# Designing a minibinder against a DUF2187 family protein

The target is a DUF2187 family protein from the Bacillus cereus group, and the sequence used may be one domain of it. The site considered here consists of β-strands and loops in its C-terminal half, with a mix of aromatic, aliphatic and polar side chains.

Target sequence: MLTTKEKKKAVHMYRIGMKKQEAIARELKVQLYEVSRGIEEYEEENNLRENKQATTGDVIEFSYNDGYASGVVVKEYVNSVLVQFIDIEIEPDNRVEMTVVNHKNYRVVNVNKIK

Starting minibinder, 75 residues: GNEDDVSEEDLEIAISTFAEYVGALDKENGIVVIDASLRRLIARRYRKLGLDSDAFRALLSQARSPEDAIRILAQ

Modelled complex:
């Protein structure tokens, strides 16, 4: 189980550093499930997830493959956003997988409140 | 400059247009992944339409679902 300090560090590495959770687990010398759980707990406890329409540059979380994924909004549309996945180890200048997420199907993660 | 694909600017236009139309159609599921295969399909169809964004929009406007949009591009 991650301490509160470890949870905060994991959130910084994941949401701001855009590191894959497996890499975070290796760096913190913990199991992958402890990283995923710690990030979820910290963000819920600190009200970092918001029900609002995302704008370009926002980080969102959405349902994907019977779990959740996160991405950065690259373009807004009337009914949806175009999102680049952040938990994929691909260089920024390479073409990475993107997805279209309807405004009803994501929550914004308030990275500016991560202190 | 790309060898077999449209320019980066034209690809962005094509992907943005596809995403806009598909996002409007998918009110229930909300997830359409644009992987490398779909990116190539979008680019090739856009190029076959002469890089004409109005023609591309007209084609996509025929779709009734995200799956239908992909099928239409593949024709």
């Amino acid at each position: 189980m991650l301490t509160t300090k470890e949870k905060k560090k994991a959130v910084h590495m994941y949401r701001i550093g855009m590191k894959k959770q497996e890499a975070i687990a290796r760096e913190l010398k913990v199991q992958l499930y402890e990283v995923s759980r710690g990030i979820e707990e910290y963000e819920e406890e600190n009200n970092l997830r918001e029900n609002k329409q995302a704008t370009t540059g926002d980080v969102i979380e959405f349902s994907y493959n019977d779990g959740y994924a996160s991405g950065v909004v690259v373009k807004e549309y009337v009914n949806s956003v175009l999102v680049q996945f952040i938990d994929i180890e691909i260089e920024p200048d390479n073409r990475v997988e993107m997805t279209v997420v309807n405004h009803k199907n994501y929550r914004v993660v308030n990275v500016n409140k991560i202190k | 400059g790309n060898e077999d694909d449209v320019s980066e600017e034209d690809l962005e236009i094509a992907i943005s247009t596809f995403a806009e139309y598909v996002g409007a159609l998918d009110k229930e599921n909300g997830i359409v992944v644009i992987d490398a295969s779909l990116r190539r399909l979008i680019a090739r169809r856009y190029r076959k339409l002469g890089l004409d964004s109005d023609a591309f929009r007209a084609l996509l406007s025929q779709a009734r679902s995200p799956e239908d949009a992909i099928r239409i591009l593949a024709q």

All structures and outcomes below are model predictions, untested in the laboratory. Each mutant is made from and compared with the template, the best design so far. The first template is the starting binder, which the model cannot place reliably on the target.

## 1. I34N

I34N, in the binder's first strand, comes out behind in the prediction. It trades a branched hydrocarbon that suits strands for a polar amide. Neither version has a dependable position on the target, so contacts cannot explain the result.

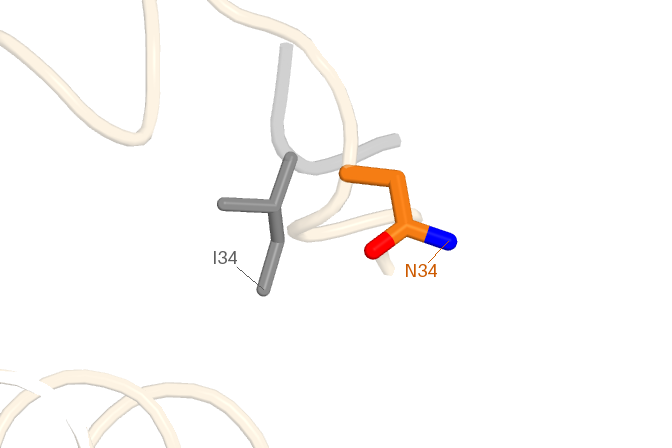
I34N, with no target residue close enough to draw; close-ups show the old side chain in gray, the new in orange and target residues in blue. The close-ups each come from a single predicted structure, whose polar contacts are dashed; the discussion ignores those that don't recur across predictions.

## 2. R39K

R39K, in the binder's second helix, is predicted to be harmless, performing about as well as the template. Lysine keeps the positive charge with a smaller head group. Docking remains uncertain, and the substitution is not kept.

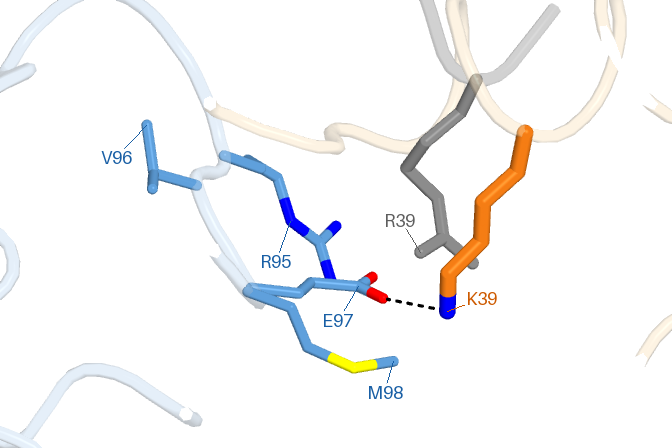
R39K with target Arg95, Val96, Glu97 and Met98.

## 3. D26H and D35Q

The mutant with D26H and D35Q underperforms in silico. The binder loses one negative charge from a loop and another from its first strand. With no trustworthy complex before or after, we cannot tell which loss matters.

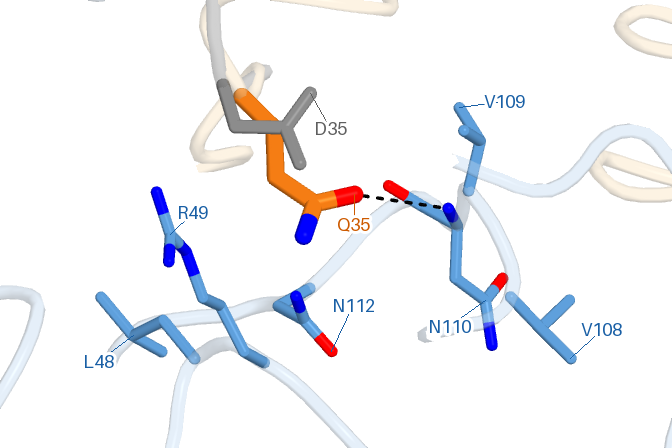
D35Q, with the old binder overlaid on the new pose, near target Leu48, Arg49, Val108 and Asn110.

## 4. E28S and V32S

Together, E28S and V32S are predicted to be harmful. Small hydroxyl side chains replace a loop carboxylate and a strand valine. Serine favors strands less than valine does, but the binder still has no settled placement against which to check that idea.

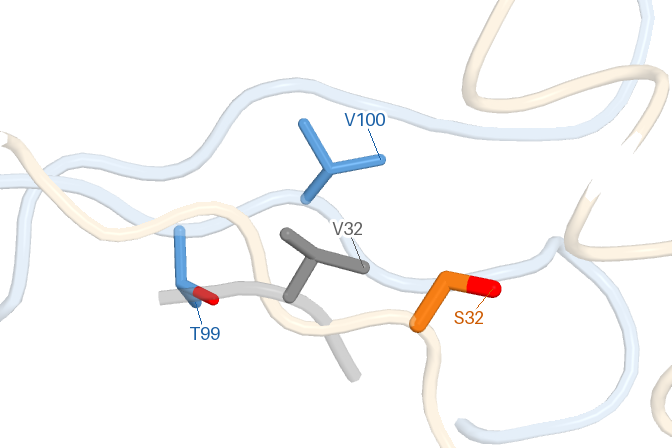
V32S with target Thr99 and Val100.

## 5. D5Y and E8M

D5Y with E8M comes out behind in the prediction. Two acidic residues near the binder's N-terminus, in a loop and the first helix, become larger and more hydrophobic. No well-defined interface emerges, and the starting design remains the template.

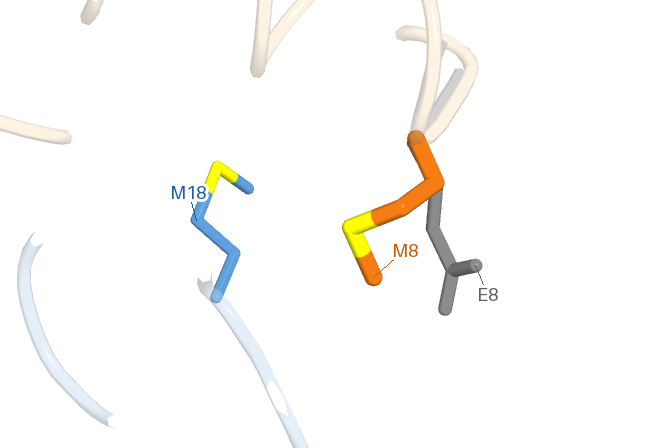
E8M, with the old binder overlaid on the new pose, near target Met18.

## 6. G23D and I31N

Combining G23D and I31N gives a mutant that outperforms the template by a wide margin in silico. The binder now docks in a well-defined way.

Asp23, in the binder's first helix, rests against target Tyr77 and Asn79. Its side chain hydrogen bonds to the backbone of target Asn79 and Ser80 and to the Ser80 side chain, while its own backbone bonds to Asn79. A carboxylate is well suited to gathering donors in this way, and glycine has no side chain to do so. Binder Asn31, in a loop, hydrogen bonds to the backbone of target Ser63. This comparison cannot divide the credit, and both substitutions enter the template.

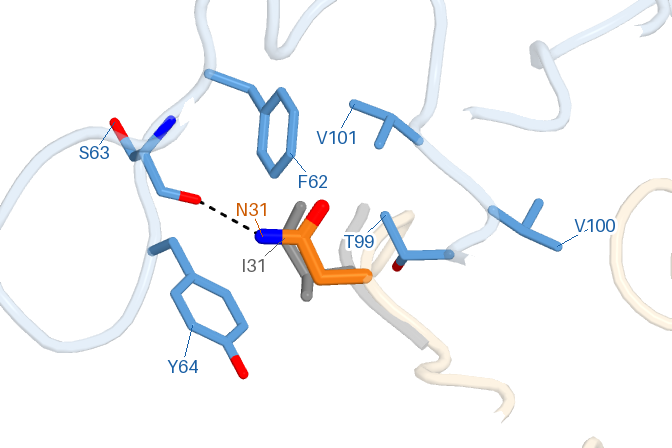
I31N with target Phe62, Ser63, Tyr64, Thr99, Val100 and Val101.

## 7. S16V and V32S

S16V with V32S is predicted to be very harmful, and the defined docking disappears. In the template, Ser16 of the first helix lies against target Lys75, and its backbone bonds to Tyr77. Binder Val32 uses its backbone to bond with target Thr99 and Val100. Branched valine may fit the helix poorly, or serine may loosen the strand; either could undermine the interface.

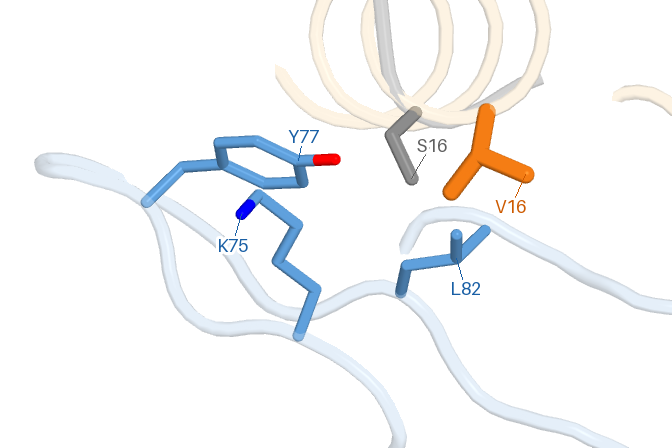
S16V, overlaid on the template's pose, with target Lys75, Tyr77 and Leu82.

## 8. V22Y

V22Y, in the first helix, comes out level with the template in the prediction. Binder Val22 sits against target Val100, whereas the larger tyrosine only grazes it.

The neighboring binder loop rearranges: Lys27 loses its contacts with target Asn79 and Asn102, Asn29 meets target Asn102 and Lys104, and Asn31 moves its hydrogen bond from the target's Ser63 backbone to that of Asn102. Gains and losses apparently cancel, and Val22 stays.

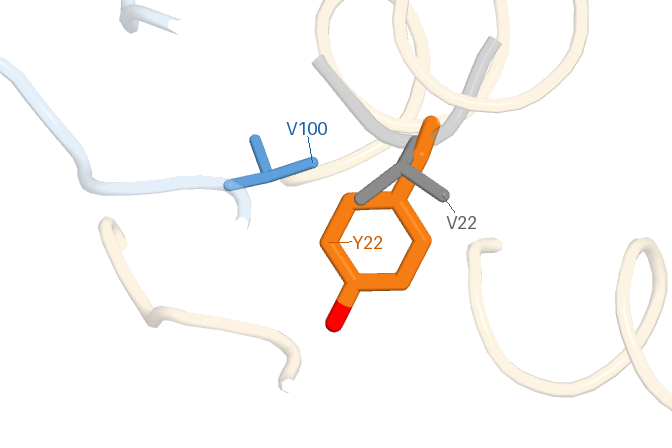
V22Y with target Val100.

## 9. I15L and D26P

The mutant carrying I15L and D26P underperforms in silico. Ile15, in the first helix, nestles against target Met98, but leucine only brushes Met98 and Leu82. In the loop, proline gives up the light contact of Asp26 with target Asn102, and binder Lys27 lets go of target Asn79 and Asn102. Looser hydrophobic packing and a constrained loop are both plausible causes.

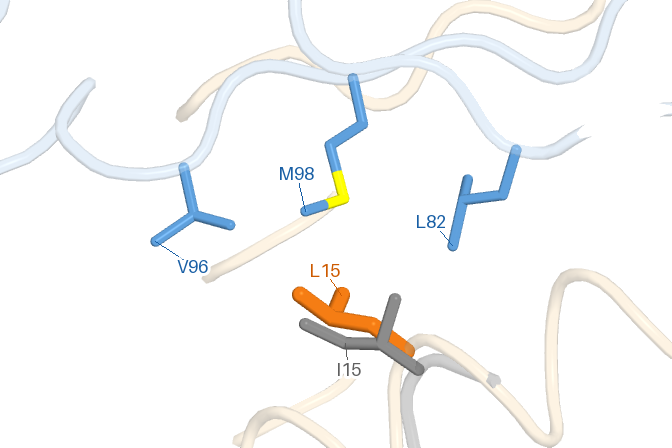
I15L with target Leu82, Val96 and Met98.

## 10. D23G and K27D

D23G plus K27D falls far behind in the prediction, leaving no reliable complex. Glycine removes the side chain that bonds to target Asn79 and Ser80. The other substitution reverses the charge of binder Lys27, which touches target Asn79 and bonds through its backbone to Asn102. Losing the Asp23 network is the likelier cause, though the pair does not establish that.

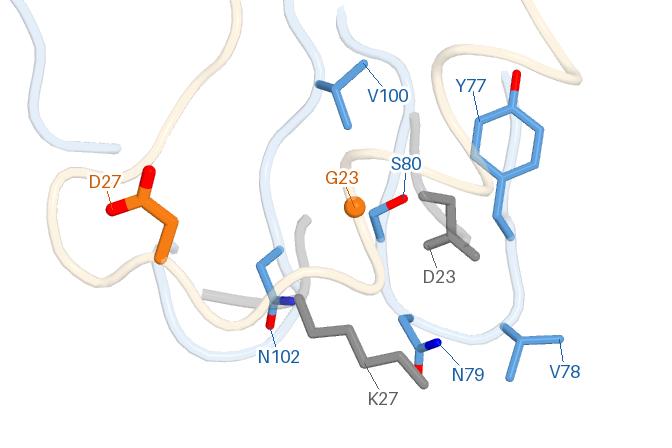
D23G and K27D with target Tyr77, Val78, Asn79, Ser80, Val100 and Asn102.

## 11. E20L and R39K

E20L and R39K together are predicted to be helpful, and both are carried forward. In the first helix, Leu20 lies against target Tyr77 as glutamate did, but offers the ring a wholly nonpolar surface. Binder Arg39 sat near the like charge of target Arg95, whereas Lys39 reaches Glu97 and forms a salt bridge.

Elsewhere, binder Asp26 gains a hydrogen bond to target Asn102, binder Glu28 a salt bridge to target Lys104, and binder Ile34 a backbone bond to target Glu97. Binder Lys27 loses its contacts. R39K made no difference in the undocked starting design, so any benefit probably requires an established interface.

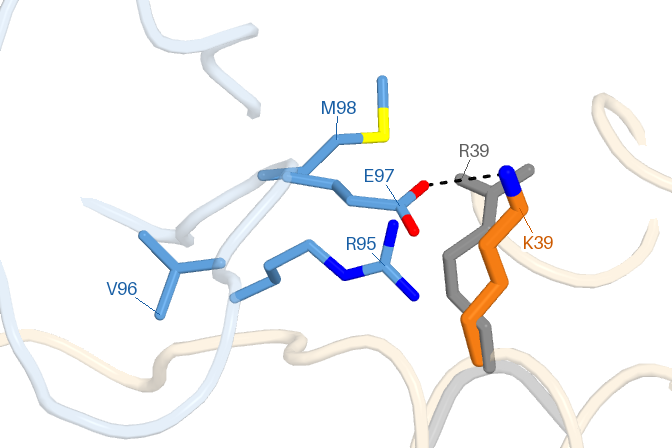
R39K with target Arg95, Val96, Glu97 and Met98.

## 12. L20E and N31I

Two reversions, L20E and N31I, come out behind in the prediction. Glu20 still meets target Tyr77, but Ile31 cannot make the side-chain hydrogen bond to the target's Ser63 backbone and only skims its surroundings. Binder Asp26 loses its bond to target Asn102, which the backbones of binder Lys27 and Gly30 now engage. Binder Asp35 and Lys39 also draw back from target Val96 and Glu97.

The complex survives, so Asn31 is not essential for the modelled docking, although either reversion may account for the decline.

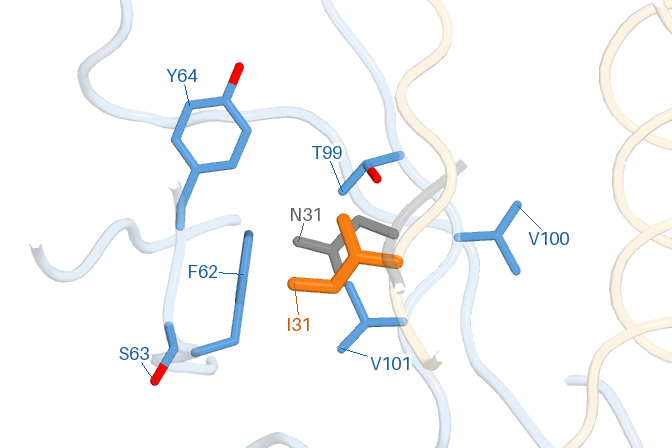
N31I with target Phe62, Ser63, Tyr64, Thr99, Val100 and Val101.

## 13. D23G and D35N

D23G paired with D35N underperforms severely in silico, and the binder's placement becomes uncertain. Asp35, in the first strand, lies against target Val96, and asparagine is similar in size. Glycine at binder position 23 again removes the side-chain bonds to target Asn79 and Ser80. Suspicion falls on that position, although D35N is not tested alone.

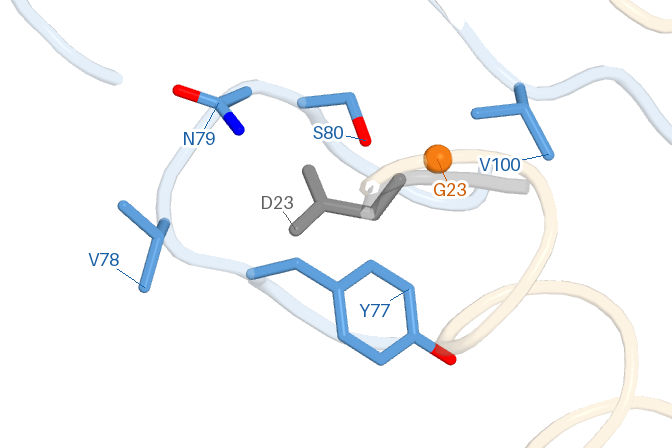
D23G, overlaid on the template's pose, with target Tyr77, Val78, Asn79, Ser80 and Val100.

## 14. D23N

D23N is predicted to be very harmful, abolishing the defined docking by itself. Asparagine has nearly the shape of aspartate, but it is neutral and replaces one acceptor oxygen with a donor NH2. We can infer that the backbone NH groups of target Asn79 and Ser80, along with the Ser80 hydroxyl, need a full carboxylate. This also fits both mutants that restore glycine here.

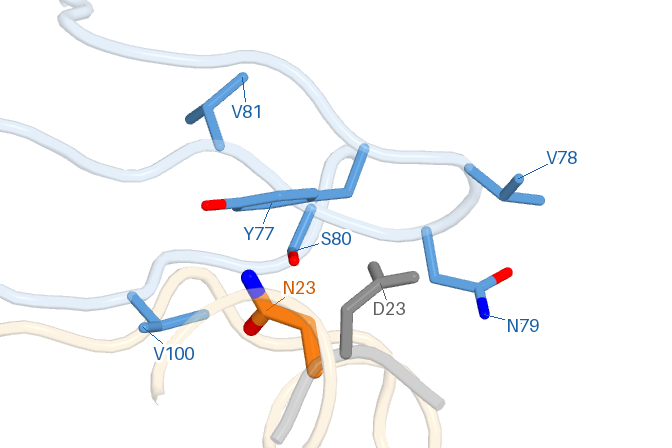
D23N, overlaid on the template's pose, with target Tyr77, Val78, Asn79, Ser80, Val81 and Val100.

## 15. K27D

K27D outperforms the template in silico and is adopted. By now binder Lys27 has no persistent target contact, and Asp27 only just reaches target Asn102. Binder Asp26 settles against target Asn79, while binder Lys39 loses some packing with target Glu97 but keeps the salt bridge.

The benefit may be indirect, through loop shape or a better charge match to the region around target Lys104. The collapse of mutant 10 now looks attributable to D23G.

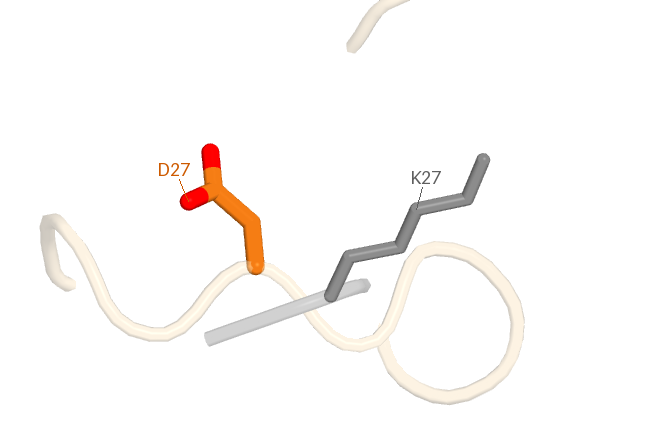
K27D, with no target residue close enough to draw.

## 16. D27Q and I34Y

D27Q with I34Y ends up far behind in the prediction, with no dependable docking. Glutamine removes the loop charge beside target Asn102. Tyrosine replaces binder Ile34, which lies against target Met98 and pairs its backbone with Glu97 and Met98. A bulky ring could disrupt this strand pairing, but the two substitutions share the outcome.

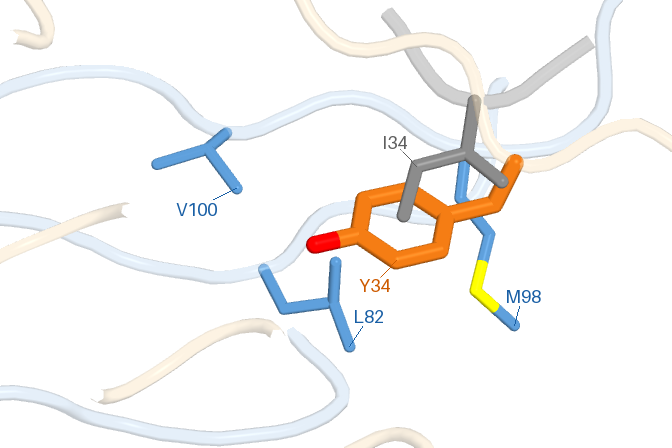
I34Y with target Leu82, Met98 and Val100.

## 17. D27N

D27N is predicted to be harmful. Asn27 keeps a faint contact with target Asn102 and adds another with Asn105. Binder Asn31 gains contact with target Val101, but binder Ile34 loses its backbone bond to target Glu97. Since aspartate does better here than both lysine and its own neutral counterpart, negative charge seems to be the useful property.

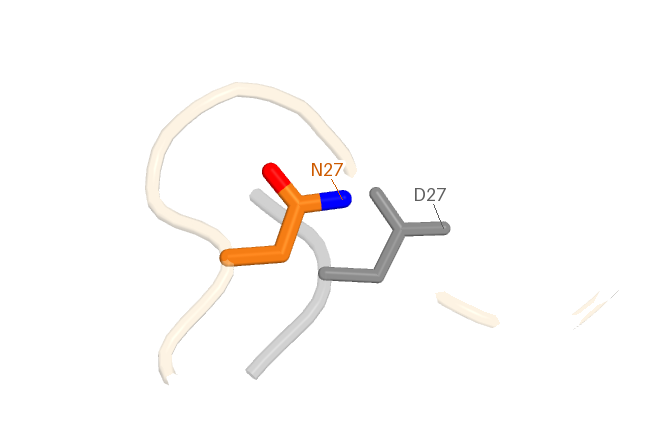
D27N, with no target residue close enough to draw.

## 18. L20F

L20F underperforms by a large margin in silico. Phenylalanine lies against target Tyr77 just as leucine does, but binder Ser16, one helical turn away, loses contact with target Lys75. The rigid ring may displace the helix, although the contacts hardly explain so large a drop. Hydrophobicity alone is apparently not enough here.

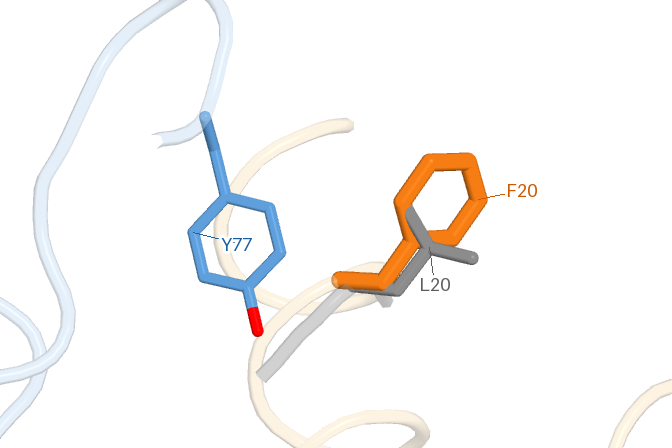
L20F, with the old binder overlaid on the new pose, near target Tyr77.

## 19. V33A

V33A, in the first strand, is predicted to be very harmful. Binder Val33 fits against target Tyr64 and Val96, whereas alanine only grazes Tyr64, Met98 and Thr99. Removing two methyl groups probably leaves this hydrophobic patch underfilled, and may also make the strand less stable.

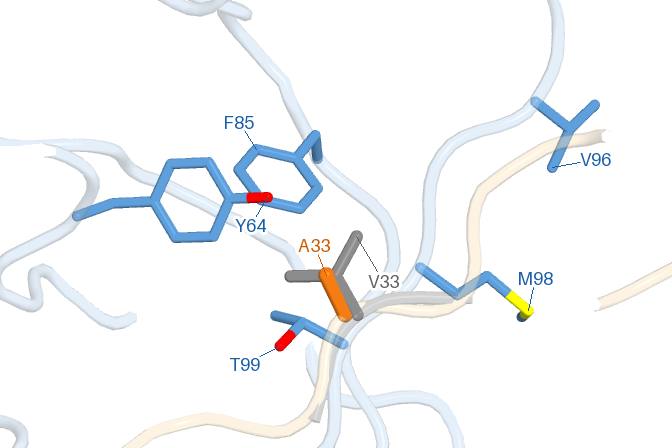
V33A with target Tyr64, Phe85, Val96, Met98 and Thr99.

## What this target wants from a binder

The best design is mutant 15, carrying E20L, G23D, K27D, I31N and R39K. It comes out far ahead of the starting design in the prediction and has a confidently modelled interface.

Final sequence: GNEDDVSEEDLEIAISTFALYVDALDDENGNVVIDASLKRLIARRYRKLGLDSDAFRALLSQARSPEDAIRILAQ

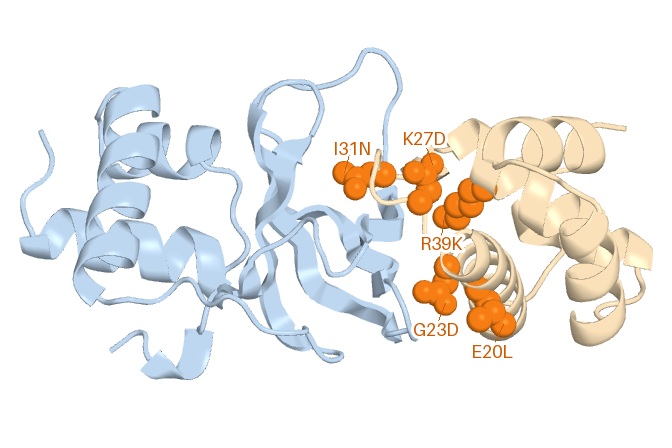
The final complex, with the target in pale blue, the binder in pale orange and side chains that differ from the start as orange spheres.

Along the binder's first helix, the predictions favor above all an aspartate at position 23, bonding to target Asn79 and Ser80. Small or aliphatic side chains complete this face: Ile15 against target Leu82 and Met98, Ser16 against Lys75, Ala19 and Leu20 against Tyr77, and Val22 against Val100.

They also favor a binder strand whose Val32 and Ile34 pair with the target backbone at Glu97, Met98 and Val100. Branched hydrophobic side chains suit it, with Val33 covering target Tyr64 and Val96, and Ile34 against Met98. Just beyond, binder Lys39 complements target Glu97. The loop between helix and strand does best when acidic and polar, with Asp26 bonding to target Asn102, Asp27 alongside, Glu28 pairing with target Lys104 and Asn31 reaching the target's Ser63 backbone.

The clearest things to avoid, according to the predictions, are a neutral replacement for binder Asp23 or Asp27, phenylalanine at position 20 and alanine at position 33. Serine at 32 and tyrosine at 34 are also suspect, although each appears only alongside another substitution.